# Side-chain changes in a nanobody directed at an ATP synthase subunit

A proline in one loop of the target lies among four residues of the starting nanobody, two of them phenylalanines. The target is an ATP synthase F1 complex delta/epsilon subunit N-terminal domain-containing protein from Eubacteriales. All structures and binding outcomes described here are computed, and none has been measured.

Target sequence: MLDRLTLTILTADKRFYQGDVKRINITNKEGILEILPNHIPLITTVIPSVTRFVDIEGKEHRLFTSAGIIRVKKGQVDLLCEDSKWVDNQ

Starting nanobody: QVQLQESGGGLVQAGESLRLSCAASGGTFSDYVMGWFRQAPGKEREFVASISISGIPTYAMDFVKGRFTISRDNSKNTLYLQMNSLKPEDTAVYYCAAIYVGGLGTLEGIRTYWGQGTQVTVSS

The predicted pose of the binder on its target:
Amino acid sequence: MLDRLTLTILTADKRFYQGDVKRINITNKEGILEILPNHIPLITTVIPSVTRFVDIEGKEHRLFTSAGIIRVKKGQVDLLCEDSKWVDNQ
Amino acid sequence: QVQLQESGGGLVQAGESLRLSCAASGGTFSDYVMGWFRQAPGKEREFVASISISGIPTYAMDFVKGRFTISRDNSKNTLYLQMNSLKPEDTAVYYCAAIYVGGLGTLEGIRTYWGQGTQVTVSS
């Protein structure tokens, strides 16, 4: 049983984020989906939206993510989009 | 394929409201995720809001503190943005976007179509 996810967010030209997180919420074309550490394998598209994750210290992070692809496998979450920008940072 | 035309922009005073519309033609409107972006002079285009094919909205946090509402009417092939309590900082060209996200989960299957934009100017 995994107690965290390894999250990687890639944009077209850089690795936007990498770190361990407790959970991530994404938006696909149907609606909002929460990914927890033992989530079954998943590949789906994401839409332009505000993506949220909670780090291992319990802090919530919010970022804009453009349309892209998310892959979940064995506690690893890879999100690939063209562009991203932090929302909660000044 | 899909073609988008925004309307409803204009000059307003701070505190007033505007409703933007985006008329879509060509293609099946209900298959598109729809969104609004904006760009002020000299700044990068920024996300405002999007709405899923089933009508679930998402908003940018910094300037959507309950002031903006995105909606869609699939029977009229039209996307809306209701903008209340407008501020000078909302002055920008507002762009409609239609995003096709195929069921195969590939980047090559994602296509984004843009309107030409409508100007919103908020004076103090």

Numbering runs sequentially along each chain, without an antibody scheme. The nanobody's framework covers that proline, target Pro48, while CDR2 meets the target's Lys29–Glu30 loop and CDR3 reaches target Gly68, Ile69 and Leu80. Substitutions are always in the binder. Each mutant is built on, and compared with, the reference: the best design so far.

## 1. p.Ile99Glu/p.Ile110Leu

In CDR3, Ile99 rests on target Pro48, and Ile110 on target Ala67 and Gly68. If these become glutamate and leucine, predicted binding drops sharply. No reliable pose emerges. Burying a charge against the proline is a plausible cause, although the two substitutions cannot be separated.

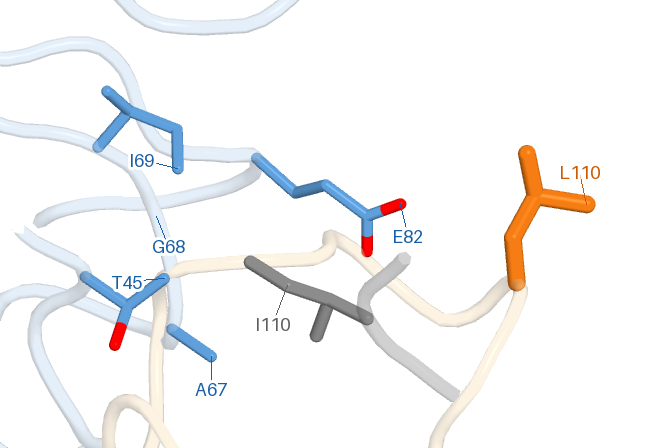
p.Ile110Leu overlaid on the reference pose, with the old side chain gray, the new one orange, and target residues including Ala67 and Gly68 blue. These views use one predicted model apiece and draw its polar contacts as dashes; the text follows the consensus of the predictions, so the two can differ.

## 2. p.Thr58Trp/p.Thr106Leu

Thr58 in CDR2 lies against target Ser49, while Thr106 in CDR3 grazes target Ile69. With both enlarged, computed binding comes out far weaker than for the reference. The complex cannot be modelled confidently; tryptophan may simply be too bulky beside the target strand.

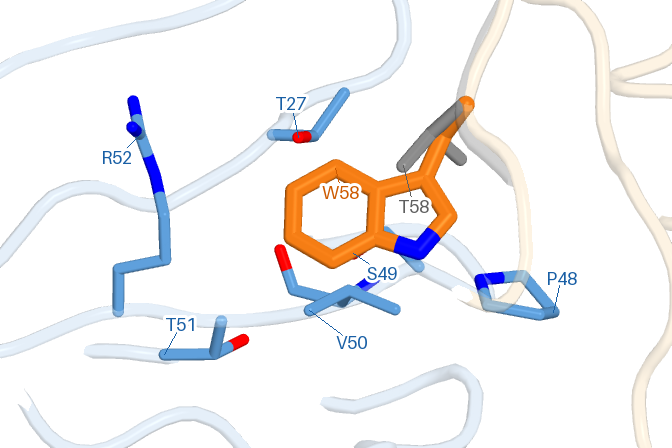
p.Thr58Trp overlaid on the reference pose, near target Thr27, Ser49 and Val50.

## 3. p.Thr58Ile/p.Gly103Asp

Thr58 touches target Ser49, whereas Gly103 in CDR3 has no consistent partner. This pair leaves predicted affinity about unchanged, so the reference stays. Ile58 contacts target Thr27 and Ser49, and Asp103 forms a salt bridge with target Lys29. Two backbone hydrogen bonds also appear, but lost CDR2 packing may offset these gains.

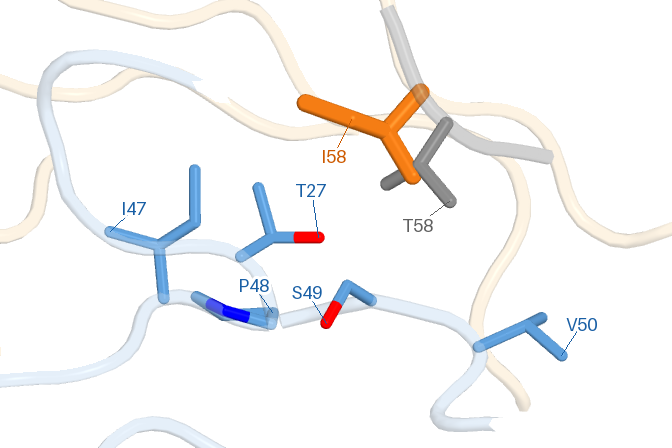
p.Thr58Ile beside target Thr27 and Ser49.

## 4. p.Ser52Asp/p.Ser54Ala

In CDR2, Ser52 skims the target's Lys29–Glu30 loop, and Ser54 hydrogen-bonds to the backbone of target Glu30. With these substitutions, the binder is expected to bind far less avidly. No dependable pose results. Alanine lacks the bonding hydroxyl, and aspartate may be repelled by target Glu30.

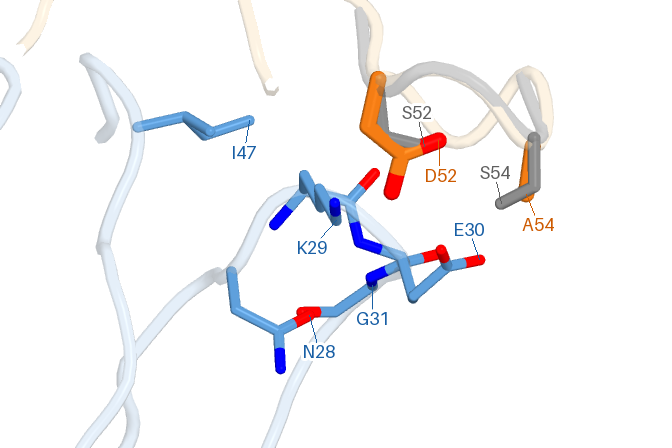
p.Ser52Asp/p.Ser54Ala overlaid on the reference pose, near target Lys29 and Glu30.

## 5. p.Gly102Tyr/p.Leu107Pro

In CDR3, Gly102 brushes target Lys29 and Thr45, and Leu107 nestles against target Gly68, Ile69 and Leu80. The mutant is predicted to be a much poorer binder, and its placement is uncertain. Proline could remove hydrophobic packing and distort the loop, while tyrosine could add crowding.

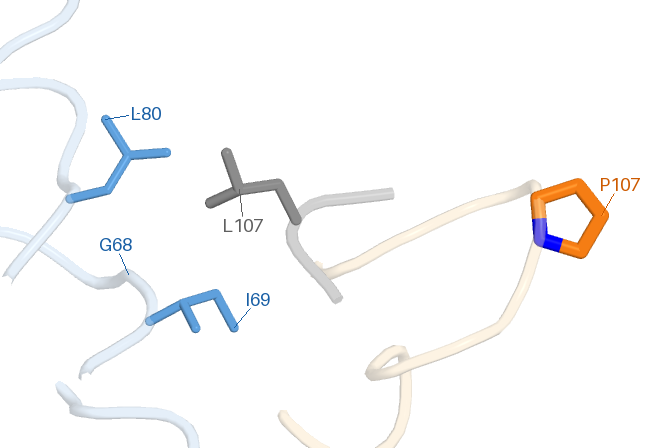
p.Leu107Pro overlaid on the reference pose, near target Gly68, Ile69 and Leu80.

## 6. p.Ser54Pro/p.Gly102Asp

Ser54 bonds to the backbone of target Glu30, and Gly102 lies just within reach of target Lys29 and Thr45. In modelled binding, this mutant is superior and becomes the reference. Pro54 leans on target Glu30, while Asp102 finds no lasting partner. Elsewhere, binder Asp62 gains a salt bridge with target Arg62, and binder Ile110 reaches target Thr45. A shift in seating may explain the gain, but neither substitution can be credited alone.

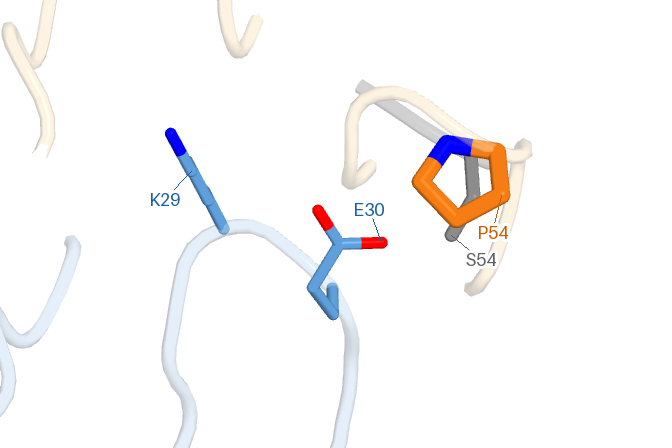
p.Ser54Pro beside target Lys29 and Glu30.

## 7. p.Ser52Thr/p.Gly105Leu

Ser52 now touches target Glu30 and bonds to its backbone; Gly105 in CDR3 scarcely meets target Ile43, Thr45 and Ile69. When both are replaced, predicted binding goes up, and both substitutions are carried forward. Thr52 fits against target Lys29 and Glu30, and Leu105 against target Ile43 and Thr44. The added nonpolar groups probably fill spare room.

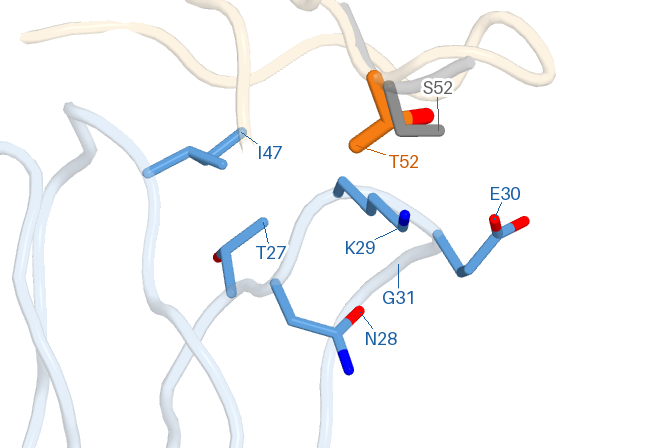
p.Ser52Thr beside target Lys29, Glu30 and Ile47.

## 8. p.Val33Phe/p.Ile99Tyr

Val33 in CDR1 contacts target Lys29 and Ile47, and Ile99 contacts target Pro48. With aromatic rings at both positions, computed binding comes out much weaker. No convincing pose is found, suggesting that this central region lacks room for one or both rings.

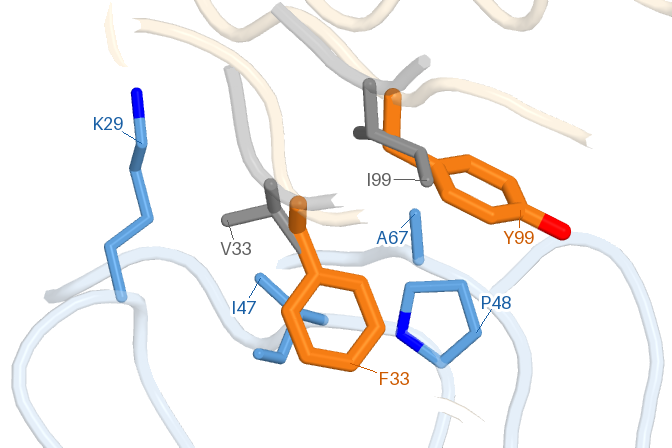
p.Val33Phe/p.Ile99Tyr with target Lys29, Ile47 and Pro48.

## 9. p.Pro54Ser/p.Thr58Ser

Pro54 sits on target Glu30, and Thr58 on target Ser49. The two serines raise predicted affinity, giving a new reference. Ser54 recovers its hydrogen bond to the backbone of target Glu30. Ser58 still touches target Ser49 and adds a bond to the backbone of target Val50. Small hydroxyl side chains appear well suited to these accessible backbone groups.

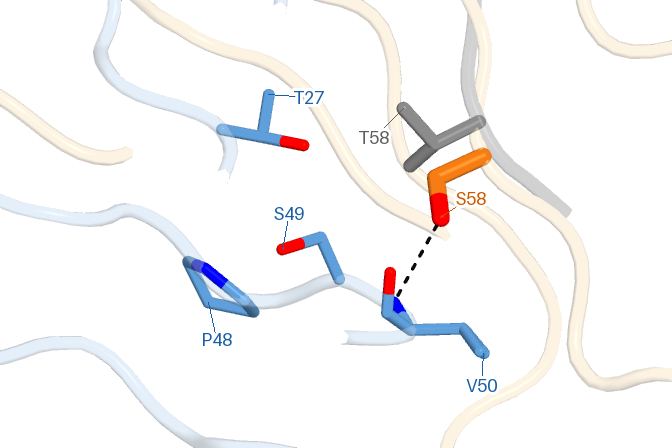
p.Thr58Ser beside target Ser49 and Val50.

## 10. p.Ser50Tyr/p.Ile56Glu

In CDR2, Ser50 hydrogen-bonds to the backbone of target Pro48, and Ile56 lies on target Ile32. With this pair, the binder is expected to bind far less avidly, and it cannot be placed reliably. Tyrosine may overfill the serine's space, and glutamate is probably a poor partner for isoleucine.

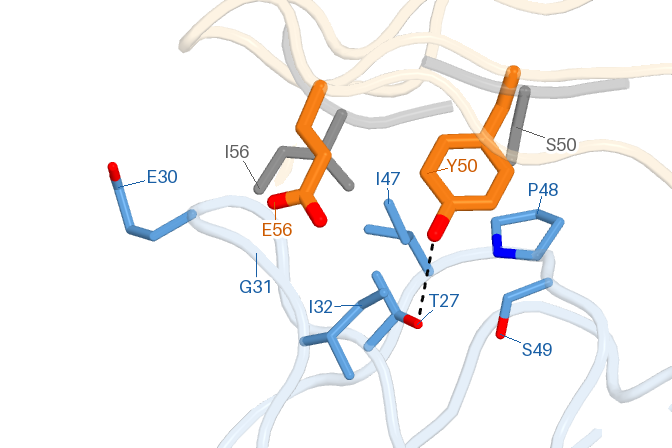
p.Ser50Tyr/p.Ile56Glu with target Ile32 and Pro48.

## 11. p.Ile53Tyr/p.Leu107Trp

Ile53 in CDR2 touches target Lys29 and Glu30 and shares a backbone hydrogen bond with the lysine. Leu107 covers target Gly68, Ile69 and Leu80. The prediction is a far poorer binder than the reference. Tyr53 keeps only the packing against target Lys29. Trp107 trades target Ile69 for Cys81, and binder Ile110 loses target Thr45 and Ala67, perhaps because the ring displaces CDR3.

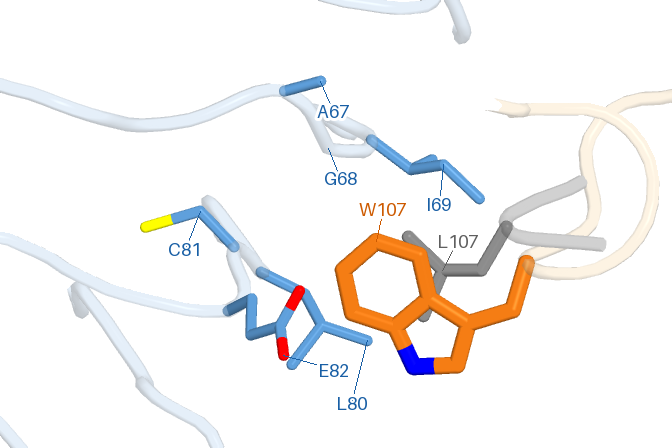
p.Leu107Trp beside target Gly68, Leu80 and Cys81.

## 12. p.Thr52Ser/p.Ser58Glu

Thr52 contacts target Lys29 and Glu30, Ser58 contacts target Ser49 and Val50, and each bonds to the target backbone. In predicted binding, the mutant is greatly inferior. Glu58 hydrogen-bonds to target Thr27, but both bonds to the backbone vanish and Ser52 retains only target Lys29. Because earlier references accommodate Ser52, glutamate is the likelier cause.

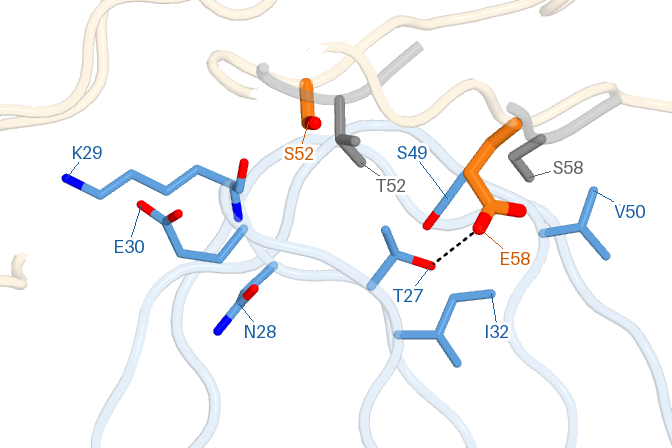
p.Thr52Ser/p.Ser58Glu with target Thr27, Lys29 and Ser49.

## 13. p.Ile53Gly/p.Leu105Gly

Ile53 holds the target's Lys29–Glu30 loop, and Leu105 touches target Ile43. If both become glycine, predicted binding goes down. Gly53 has no stable contact, and Gly105 only grazes target Ile43 and Ile69. Binder Thr52, Ser54 and Ile56 also lose contacts, suggesting a general loosening of CDR2.

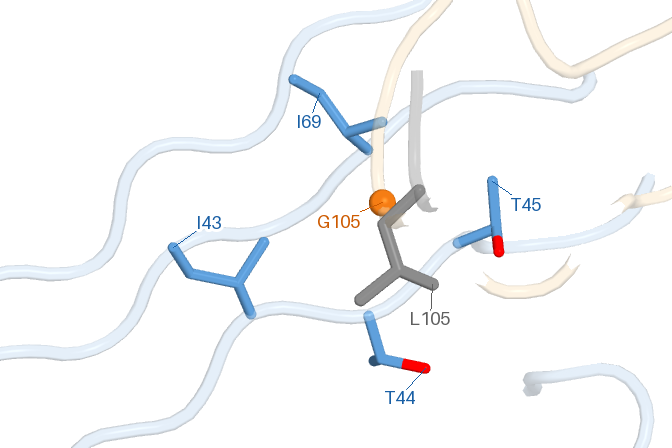
p.Leu105Gly beside target Ile43 and Ile69.

## 14. p.Ile53Gly/p.Leu107Gly

Here Ile53, on target Lys29 and Glu30, is replaced together with Leu107, on target Gly68, Ile69 and Leu80. Computed binding comes out far weaker than for the reference. Neither glycine holds a contact, and CDR2 loosens as before. Since mutant 13 shares p.Ile53Gly and suffers less, Leu107 appears to matter more than Leu105.

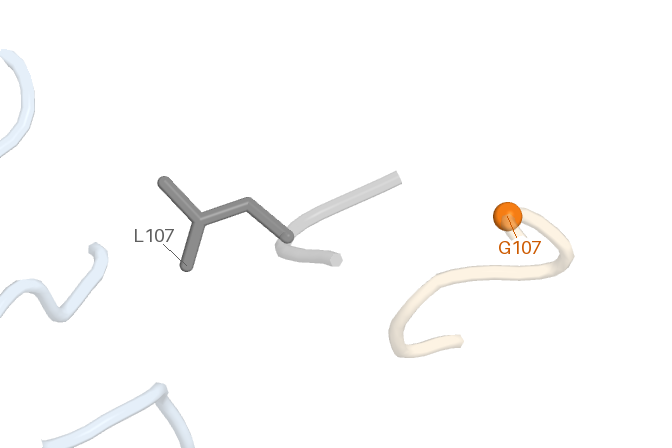
p.Leu107Gly with the reference binder overlaid on the mutant pose, and no target residue near enough to draw.

## 15. p.Ile53Tyr/p.Leu107Ala

Ile53 on the target's Lys29–Glu30 loop is now enlarged, while Leu107 on the patch around target Ile69 is shortened. Together these changes lower predicted affinity greatly. Tyr53 touches both loop residues and hydrogen-bonds to target Glu30, but Ala107 hardly reaches target Ile69. Lost leucine packing is the probable cause, though tyrosine is never tested alone.

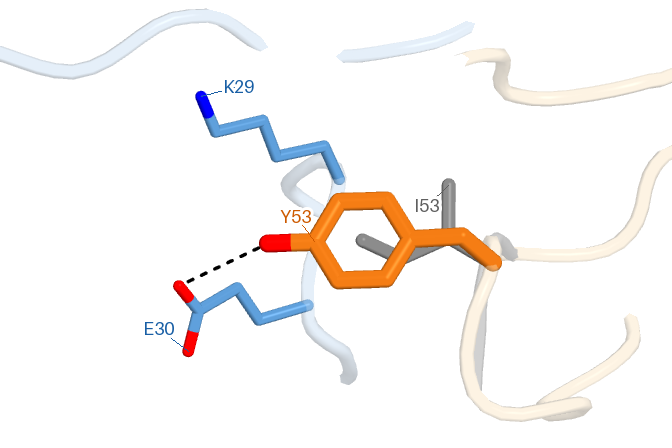
p.Ile53Tyr beside target Lys29 and Glu30.

## 16. p.Ile53Ser/p.Ser54Ala

Ile53 and Ser54 bond to the target backbone at Lys29 and Glu30, respectively. With both replaced, the binder is expected to bind less avidly, and the reference stands. Neither new residue keeps a steady contact, and binder Thr52 loses its packing against target Glu30. These neighbouring CDR2 contacts probably support one another.

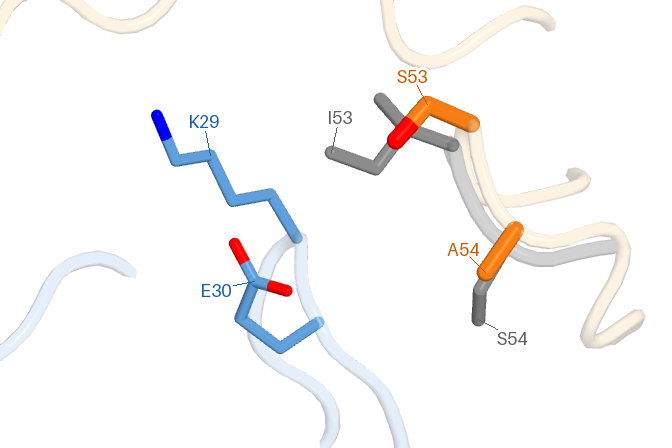
p.Ile53Ser/p.Ser54Ala beside target Lys29 and Glu30.

## The resulting design and the target's preferences

The best design is mutant 9, which is predicted to bind far better than the starting nanobody. It carries p.Ser52Thr/p.Thr58Ser/p.Gly102Asp/p.Gly105Leu, position 54 having returned to serine.

Final sequence: QVQLQESGGGLVQAGESLRLSCAASGGTFSDYVMGWFRQAPGKEREFVASITISGIPSYAMDFVKGRFTISRDNSKNTLYLQMNSLKPEDTAVYYCAAIYVDGLLTLEGIRTYWGQGTQVTVSS

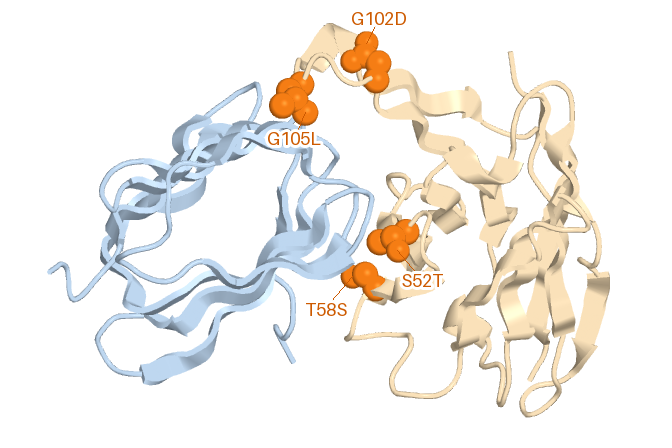
The final complex, with the target pale blue, the binder pale orange, and side chains that differ from the start as orange spheres.

Because substitutions come in pairs, preferences at single positions remain inferences. Around target Ile47 and Pro48, the predictions favor keeping the binder's aliphatic Val33 and Ile99 and its small, hydrogen-bonding Ser50. Framework Phe37 and Phe47 also cover the proline, but are never varied.

In CDR2, they favor compact hydroxyl residues that reach the target backbone: Thr52 and Ser54 at target Glu30, and Ser58 at target Val50. Between them, binder Ile53 and Ile56 supply nonpolar packing. In CDR3, they favor Leu107 on target Gly68, Ile69 and Leu80, flanked by binder Leu105 and Ile110. Binder Asp102 is retained, although no direct contact explains a benefit.

The changes to avoid, on these predictions, are large rings in closely fitted positions, acidic side chains at binder positions 52, 56, 58 and 99, and shortening of Ile53 or Leu107. The modelled site prefers medium-sized aliphatic side chains on its hydrophobic patches and small hydrogen-bond donors along its exposed backbone.